User: The target is a DUF2630 family protein from Amycolatopsis: MGPTSRAITDRLATLLDEEHDLRTRALHHGGGLSDTEQARLRKLEDELDAVMRLLEQRRALSVFDDNDGAAPADEN

The starting design is an antibody Fv: VH: QVQLQESGPGLVKPSQTLSLTCSFSGFSLDTHYYGVGWIRQPSGKGLEWLAHIYSGDYKSYNPSLKSRLTISKDTSKNQVSLKITSVTAADTAVYFCARIDILSAAFDSWGQGTLVTVSS VL: DIQMTQSTSSLSASVGDRVTITCRASQSIDNYLNWYQQKPGKAVKLLIYWASNLQSGVPSRFSGSGSGTDYTLTISSLQQEDFATYFCQQGYALPLTFGQGTKLEIK

Predicted complex (target, then binder):
């Protein structure tokens, strides 16, 4: 059983808040982020891509994913 | 200030390909918050979602039209395009582009729409 | 597909009235429910997202509530500029789907 749409959305919201914070710090410093902060942002972007795909996959899942003739299985 | 504007051909003949472009400003598709989607409204009828695209080239299409739809983006130009192949009179509608929020799947800023008429 | 039903296609009310517009989903949508206002010649405007969150710039007389399959939009004191058509939309599953609309006419 995969995570609920709410759990995926909450996780995504947390990651988006962190991305916003890092990008806001970059704007205020004029010179951009430190090496550590840049590395964190790159890792965060990869994680965001993965969680966004998971949310959209859950939105796309329907009765079509269950070809066994049973009710649709929740899949995340 | 977020703004979106549709451009399209106005008139398209049956069996041809309808091409639409959404030009937007005030946000970017290189962030993970937002995408751009297309919604249409035939005269006197309801709203129909067609497709949307987010950062990272993740695309989603309405299954009822998926074989005829292609959505694409040019992030550097702040543009999103939609093509609809093999049009018929049933494709006559006002076409909107709108910014979609990934969390709520709400369309939080809309263009004013462009009318496309399919007629011989 | 999740069908969104607005049982009232047209509603008449007077300035100052409290107005409630309803929307029902064909299955539970876990508060992934958005409300829009459409006026002729104007861009469609988001009012409420996530069932109850007021969009920035929208007057506080608008509010949303509901859960599961049943959702409402409330205008606490109707104003002249609120004459419009109102749509609900679910963001729970693809395809994203809209209600057919409720036209609010001011007496």
């Amino acid at each position: 059983m995969g995570p609920t749409s709410r759990a995926i959305t909450d996780r995504l919201a947390t990651l988006l808040d962190e991305e916003h914070d890092l990008r806001t710090r970059a704007l205020h410093h004029g010179g951009g982020l430190s090496d550590t902060e840049q590395a964190r942002l790159r890792k965060l972007e990869d994680e965001l891509d993965a969680v966004m795909r998971l949310l959209e996959q859950r939105r796309a899942l329907s009765v079509f994913d269950d070809n066994d003739g049973a009710a649709p299985a929740d899949e995340n | 200030q977020v703004q979106l504007q549709e451009s399209g051909p106005g008139l398209v003949k049956p069996s041809q390909t309808l091409s639409l472009t959404c030009s937007f400003s005030g946000f970017s598709l290189d962030t993970h918050y937002y995408g751009v989607g297309w919604i249409r409204q035939p005269s006197g009828k309801g709203l129909e979602w067609l497709a949307h695209i987010y950062s990272g080239d993740y695309k989603s299409y309405n299954p009822s039209l998926k074989s005829r739809l292609t959505i694409s983006k040019d992030t550097s130009k702040n543009q999103v395009s939609l093509k609809i192949t093999s049009v018929t009179a049933a494709d006559t509608a006002v076409y909107f582009c709108a910014r979609i929020d990934i969390l709520s799947a709400a369309f939080d800023s809309w263009g004013q729409g462009t009318l496309v008429t399919v007629s011989s | 597909d999740i069908q969104m039903t607005q049982s009232t296609s047209s509603l008449s009310a007077s300035v100052g009235d409290r107005v409630t517009i309803t929307c029902r989903a064909s299955q539970s949508i876990d508060n992934y429910l958005n409300w829009y206002q459409q006026k002729p010649g104007k861009a469609v405007k988001l009012l409420i997202y996530w069932a109850s969150n007021l969009q920035s710039g929208v007057p506080s007389r608008f509010s949303g509530s509901g859960s599961g399959t049943d959702y409402t939009l409330t205008i606490s004191s109707l104003q002249q500029e609120d004459f419009a058509t109102y749509f609900c939309q679910q963001g729970y599953a693809l395809p994203l789907t809209f209600g057919q609309g409720t036209k609010l006419e001011i007496k």

How does it sit on the target?

Model: It has no reliably placed pose, so its contacts are uncertain. All structures here are computed, and every effect on binding is a prediction rather than a measurement. Numbering runs sequentially along each chain, with antibody residues marked heavy or light.

User: Is a candidate with arginine in place of heavy Tyr33 likely to gain or lose affinity?

Model: It is predicted to gain a great deal, and becomes the parent sequence. The complex now has a defined pose, with this CDR-H1 arginine lying against target Leu16. Its long aliphatic stem can cover a leucine, though that contact alone hardly explains so large a gain.

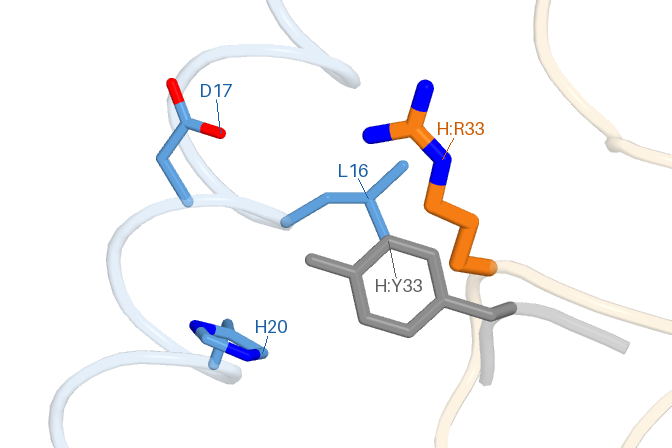
Arginine (orange) in place of heavy Tyr33 (gray), with target Leu16, Asp17 and His20 (blue). Dashes in these pictures mark polar contacts in a single prediction; the text follows the consensus of the predictions, so the two can differ.

User: Does phenylalanine in place of heavy Tyr58 leave affinity intact?

Model: Yes, predicted affinity is intact, and the parent sequence stays. In CDR-H2, tyrosine rests on target Arg53 and Glu56; phenylalanine keeps both and adds Met52. The hydroxyl appears dispensable.

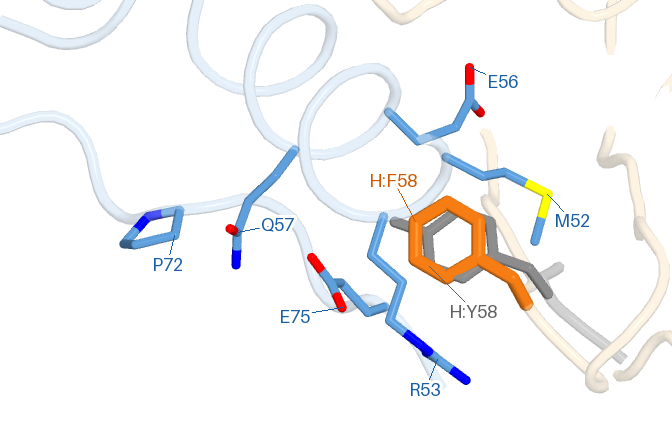
Phenylalanine in place of heavy Tyr58, with target Met52, Arg53 and Glu56.

User: Is binding lost with threonine in place of heavy Ile102?

Model: Yes, predicted binding declines sharply, so isoleucine stays. This CDR-H3 residue packs against target Leu12 and Met52 while its backbone hydrogen-bonds to Arg59. With the smaller, more polar threonine, the antibody cannot be placed reliably, suggesting that this packing helps anchor it.

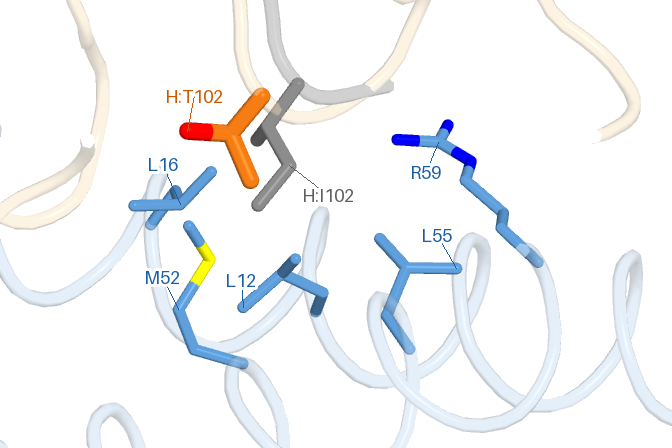
Threonine in place of heavy Ile102, with target Leu12, Met52 and Arg59.

User: Would swapping the parent sequence for a candidate with tyrosine in place of light Asn31 improve our hit?

Model: No, it is predicted to be a lateral move and is not kept. The CDR-L1 asparagine has no consistent partner, and even the larger tyrosine only grazes target Arg6.

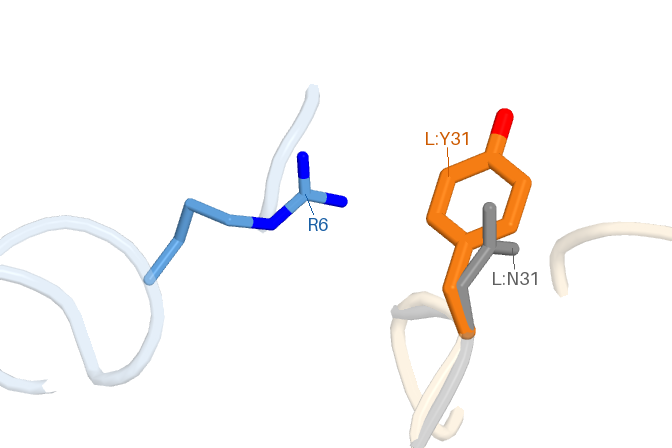
Tyrosine in place of light Asn31, with target Arg6 and the old binder laid onto the new pose.

User: Assess whether glutamate in place of light Tyr32 is likely to gain or lose affinity.

Model: A gain is predicted, and the change is carried forward. This CDR-L1 position trades a hydrogen bond to target Thr9 for one to Ser5, while light Trp50 loses its packing against target Thr9. That exchange does not obviously explain the gain, but a carboxylate may suit the nearby target arginines.

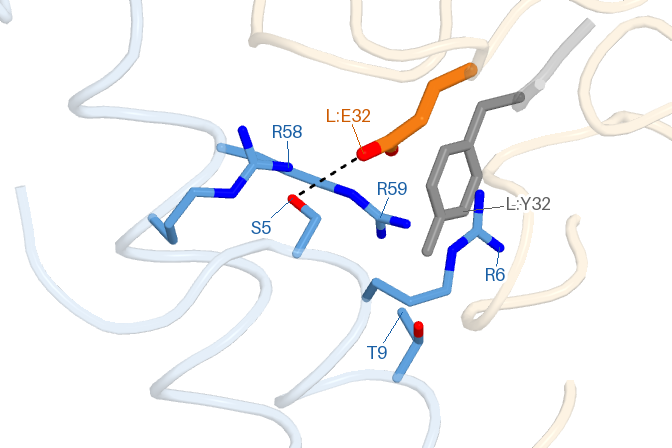
Glutamate in place of light Tyr32, with target Ser5, Thr9, Arg58 and Arg59.

User: Does affinity survive methionine in place of heavy Arg33?

Model: Not fully: predicted affinity drops, and arginine stays. Both side chains lie against target Leu16, so the contacts do not explain the difference. Since tyrosine also fares worse here, arginine's charge or polar tip may contribute beyond packing.

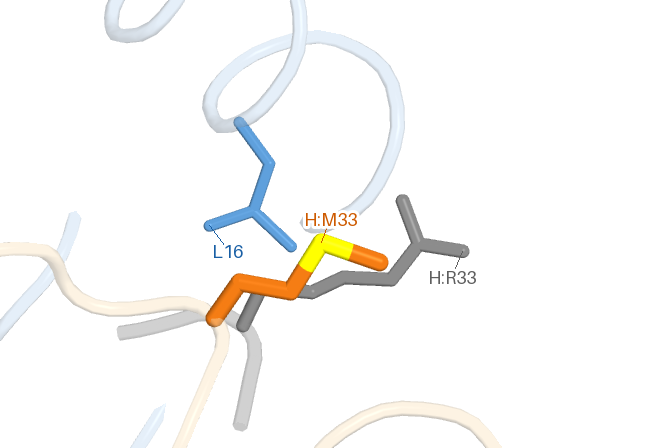
Methionine in place of heavy Arg33, with target Leu16.

User: On the current parent sequence, is binding lost with phenylalanine in place of heavy Tyr58?

Model: No, modelled binding is preserved, and the parent sequence is unchanged. Either ring covers target Met52, Arg53 and Glu56, again suggesting little role for the hydroxyl.

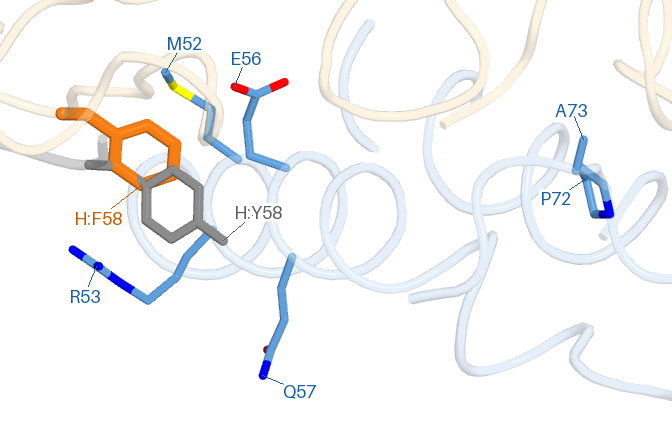
Phenylalanine in place of heavy Tyr58, with target Met52, Arg53, Glu56 and Gln57.

User: Would threonine in place of heavy Leu103 improve our hit?

Model: No, it is a predicted setback, so leucine stays. From CDR-H3, leucine packs against target Thr9, Leu12, Ala13 and Leu16, with a backbone hydrogen bond to Arg59. Threonine only brushes this surface and loses that bond, probably being too short and polar for the largely hydrophobic helix face. New packing of light Trp50 against target Arg6 and Thr9 does not compensate.

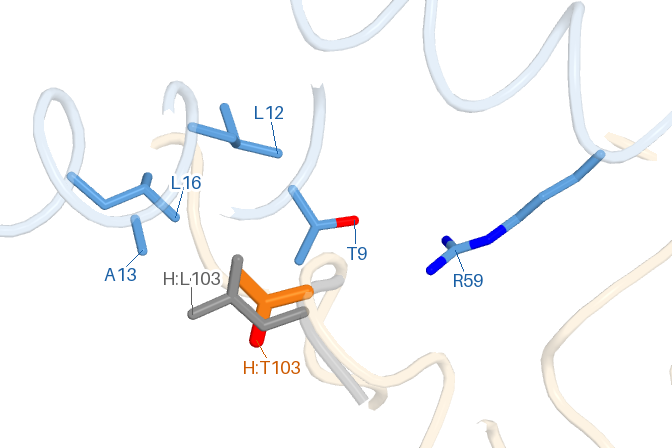
Threonine in place of heavy Leu103, with target Thr9, Leu12, Ala13, Leu16 and Arg59.

User: Is asparagine in place of light Ala93 likely to raise or lower affinity?

Model: Likely neither; predicted affinity holds, and alanine stays. The CDR-L3 alanine skims target Arg59, Ser62 and Val63, whereas asparagine hydrogen-bonds to Arg58. That bond may only repay the cost of taking polar groups out of water.

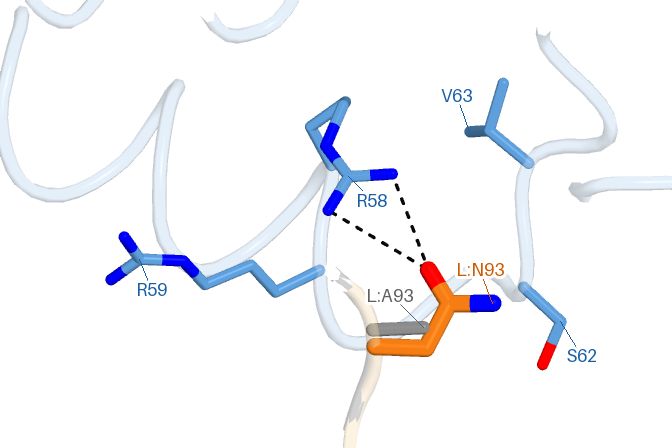
Asparagine in place of light Ala93, with target Arg58, Arg59, Ser62 and Val63.

User: Does phenylalanine in place of light Leu96 leave affinity intact?

Model: Yes, computed affinity is about the same, and the change is not adopted. Leucine in CDR-L3 makes no lasting target contact. The larger ring reaches target Arg59, but this extra packing brings no evident benefit.

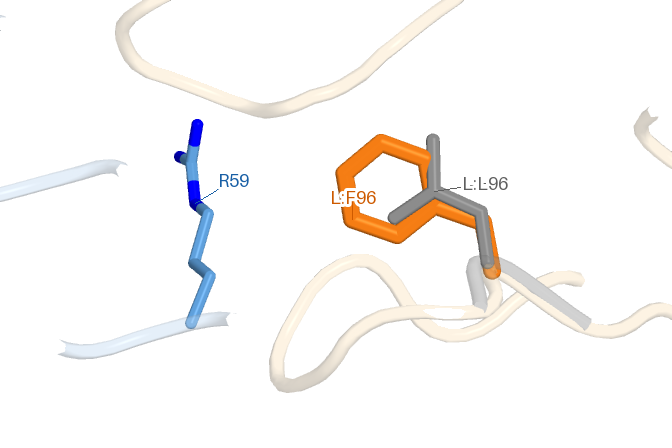
Phenylalanine in place of light Leu96, with target Arg59.

User: With light Glu32 now present, is binding lost with threonine in place of heavy Ile102?

Model: Yes, predicted binding declines, and isoleucine is retained. This time threonine keeps the packing against target Leu12 and Met52 and the backbone bond to Arg59, though heavy Tyr58 loses contact with target Arg53. With the same partners at position 102, the loss may reflect less nonpolar surface buried against them.

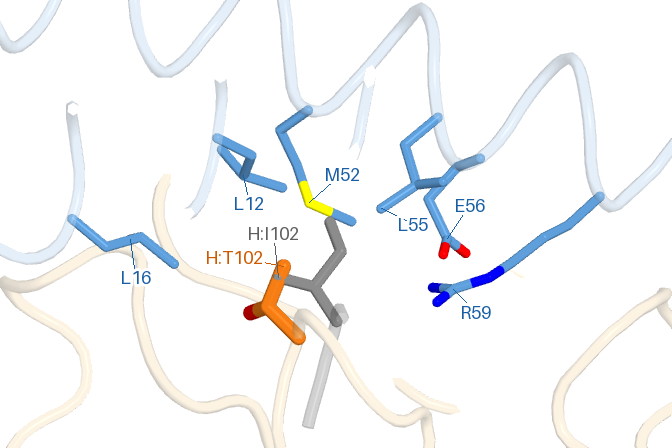
Threonine in place of heavy Ile102, with target Leu12, Met52, Leu55 and Arg59.

User: Would our hit improve with arginine in place of heavy Thr31, leucine in place of heavy Tyr58 and valine in place of light Leu94?

Model: Yes, an improvement is predicted, and this candidate becomes the parent sequence. In CDR-H1, threonine touches target Glu19 and Arg23; arginine keeps only Arg23, bringing like charges close. Heavy Leu58 covers target Met52, Arg53 and Glu56 as tyrosine does. In CDR-L3, valine retains the packing and backbone-to-backbone hydrogen bond with target Arg59 but gives up Ala60. Heavy Ser60 also loses its hydrogen bond to target Glu56. These contacts do not account for the gain, and no single change can take the credit.

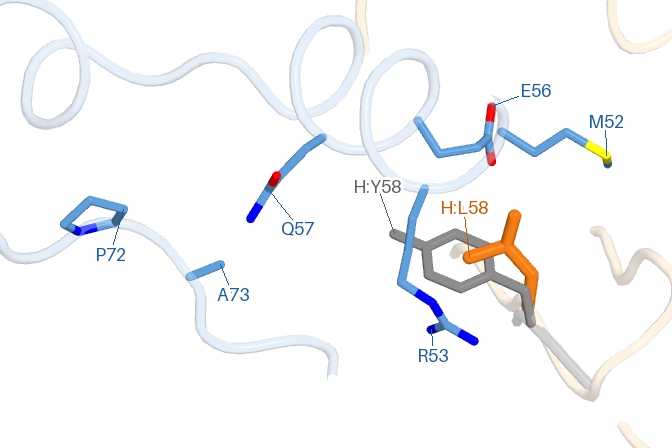
Leucine in place of heavy Tyr58, with target Met52, Arg53 and Glu56.

User: Assess whether lysine in place of heavy His32 is likely to gain or lose affinity.

Model: Likely neither; affinity is expected to hold, and histidine stays. This CDR-H1 side chain hydrogen-bonds to target Glu19 and Asp49, whereas lysine forms a salt bridge with Asp49. Both keep a backbone bond to target Glu19 and lie against Glu45, Leu48 and Met52. Heavy Ile102 loses contact with target Leu55 and Glu56. The acidic patch seems to accept either hydrogen bonding or a positive charge.

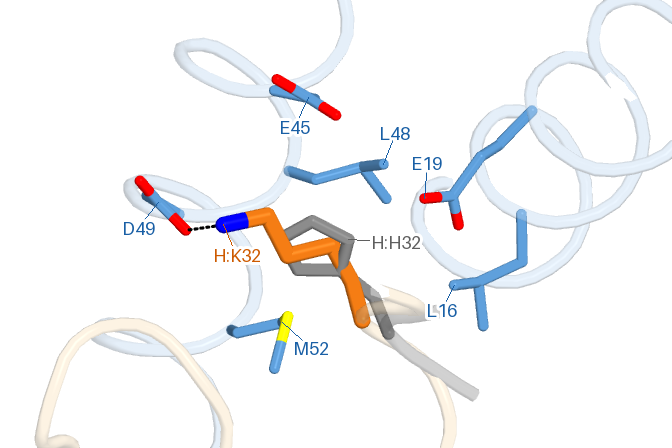
Lysine in place of heavy His32, with target Glu19, Glu45, Leu48, Asp49 and Met52.

User: Is affinity intact with histidine in place of both heavy Tyr54 and light Trp50, plus glutamate in place of light Tyr92?

Model: No, predicted affinity drops, and none of these is kept. Heavy His54 in CDR-H2 still meets target Met52, and neither residue at light 50 in CDR-L2 has a steady partner. In CDR-L3, tyrosine's packing and backbone hydrogen bond with target Arg58 give way to glancing contacts with Met1 and Arg59. That is a plausible cause, but the changes are not tested separately.

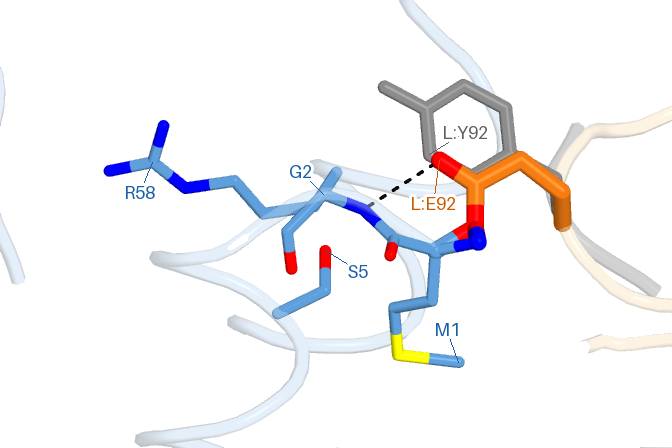
Glutamate in place of light Tyr92, with target Met1, Gly2, Ser5 and Arg58.

User: Is binding lost with tyrosine in place of heavy Asp30?

Model: No, it is predicted to be preserved, and the parent sequence stands. Either CDR-H1 residue only skims target Glu19 and Arg23. Heavy Gly56 gains a backbone hydrogen bond to target Arg53, and the charge of heavy Arg31 no longer sits close to target Arg23, without a net benefit.

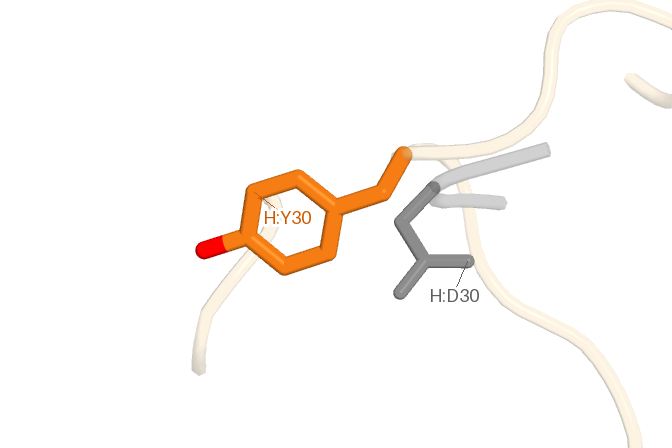
Tyrosine in place of heavy Asp30, with no target residue near enough to draw.

User: Would proline in place of heavy Asp30, leucine in place of heavy Ile102 and threonine in place of heavy Leu103 improve on the parent sequence?

Model: No, this is a large predicted setback and is discarded. The pose shifts, and proline lacks aspartate's faint contacts. Heavy Arg31 leaves target Arg23, and heavy His32 loses its hydrogen bonds to target Glu19. Heavy Leu102 keeps isoleucine's partners, while heavy Thr103 retains target Leu12 and the backbone bond to Arg59 but loses Thr9, Ala13 and Leu16. That threonine is unfavorable alone, so it probably contributes; the share of the other changes is unknown.

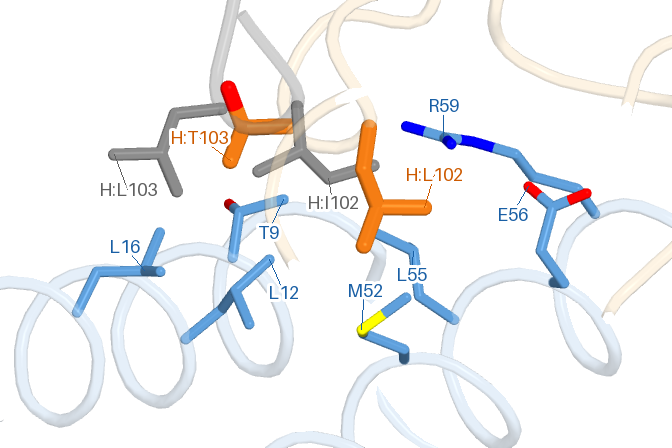
Leucine in place of heavy Ile102 and threonine in place of heavy Leu103, with target Leu12, Leu16, Met52 and Arg59.

User: Is lysine in place of heavy Ile102 likely to gain or lose affinity?

Model: Likely neither; modelled affinity holds, and isoleucine stays. Lysine loses target Leu12 but keeps Met52, Leu55 and the backbone bond to Arg59. It adds a salt bridge to target Glu56 and a hydrogen bond to the Met52 backbone, though its charge approaches Arg59. Elsewhere, heavy Arg31 meets target Glu19, heavy Ser60 hydrogen-bonds to target Glu56, and light Glu32 pairs with target Arg59. Its long stem and these new interactions may compensate in a way threonine cannot.

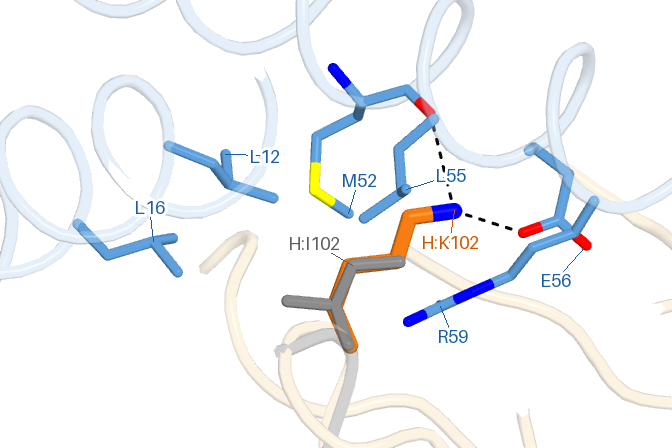
Lysine in place of heavy Ile102, with target Met52, Leu55, Glu56 and Arg59.

User: Does glutamate in place of heavy Asp30 leave affinity intact?

Model: Yes, predicted affinity is intact, and the parent sequence stays. Faint contacts with target Glu19 and Arg23 give way to a hydrogen bond from the glutamate's backbone to Arg23, and light Asp30 now touches target Gly2. As with tyrosine, this peripheral position seems tolerant.

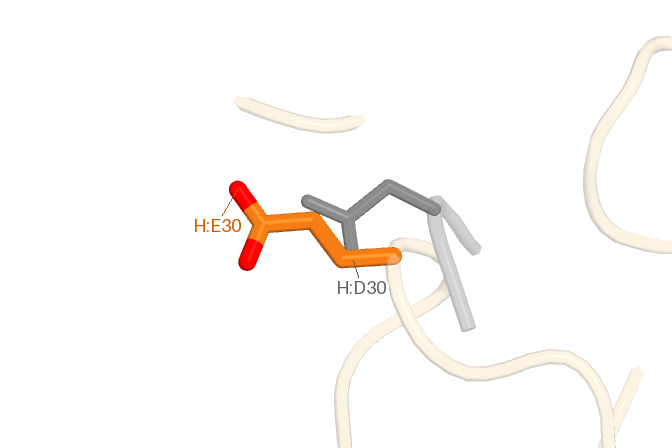
Glutamate in place of heavy Asp30, with no target residue near enough to draw.

User: Which candidate ranks best overall, and what does this target want from a binder?

Model: The best carries heavy Arg31, Arg33 and Leu58 with light Glu32 and Val94. It has a well-defined modelled interface and is predicted to bind far better than the start: VH: QVQLQESGPGLVKPSQTLSLTCSFSGFSLDRHRYGVGWIRQPSGKGLEWLAHIYSGDLKSYNPSLKSRLTISKDTSKNQVSLKITSVTAADTAVYFCARIDILSAAFDSWGQGTLVTVSS VL: DIQMTQSTSSLSASVGDRVTITCRASQSIDNELNWYQQKPGKAVKLLIYWASNLQSGVPSRFSGSGSGTDYTLTISSLQQEDFATYFCQQGYAVPLTFGQGTKLEIK

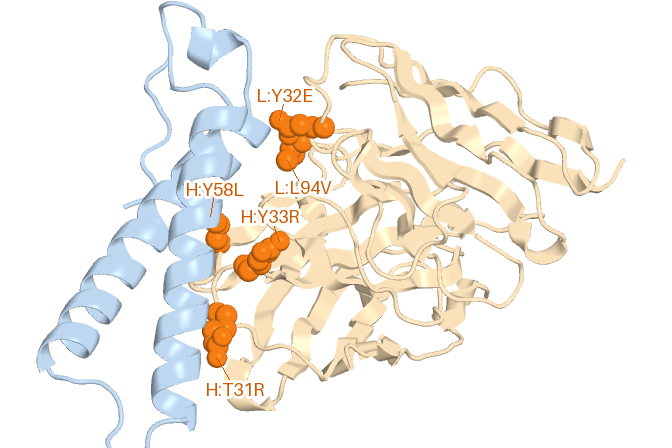
The whole final complex, with the target pale blue, the binder pale orange and side chains that differ from the start as orange spheres.

The predictions favor substantial aliphatic side chains in CDR-H3 against the target's helices: heavy Leu103 on target Thr9, Leu12, Ala13 and Leu16, and heavy Ile102 on target Leu12, Met52, Leu55 and Glu56, with lysine a workable alternative at 102. They prefer arginine at heavy 33 over target Leu16, and histidine or lysine at heavy 32 beside target Glu19 and Asp49. Heavy Tyr54 and a leucine or aromatic ring at heavy 58 cover target Met52, while heavy His52 hydrogen-bonds to target Glu56.

On the light chain, they favor Glu32, which in the final model forms a salt bridge with target Arg58. Light Tyr92 also holds that arginine, and the backbones of light Gly91 and Val94 and heavy Ile102 and Leu103 hydrogen-bond to target Arg59.

Extra contacts at heavy 30 or light 31, 93 and 96 bring no predicted gain. The predictions argue against threonine at heavy 102 or 103 and tyrosine or methionine at heavy 33. Glutamate at light 92 and proline at heavy 30 call for caution, though each appears only alongside other changes.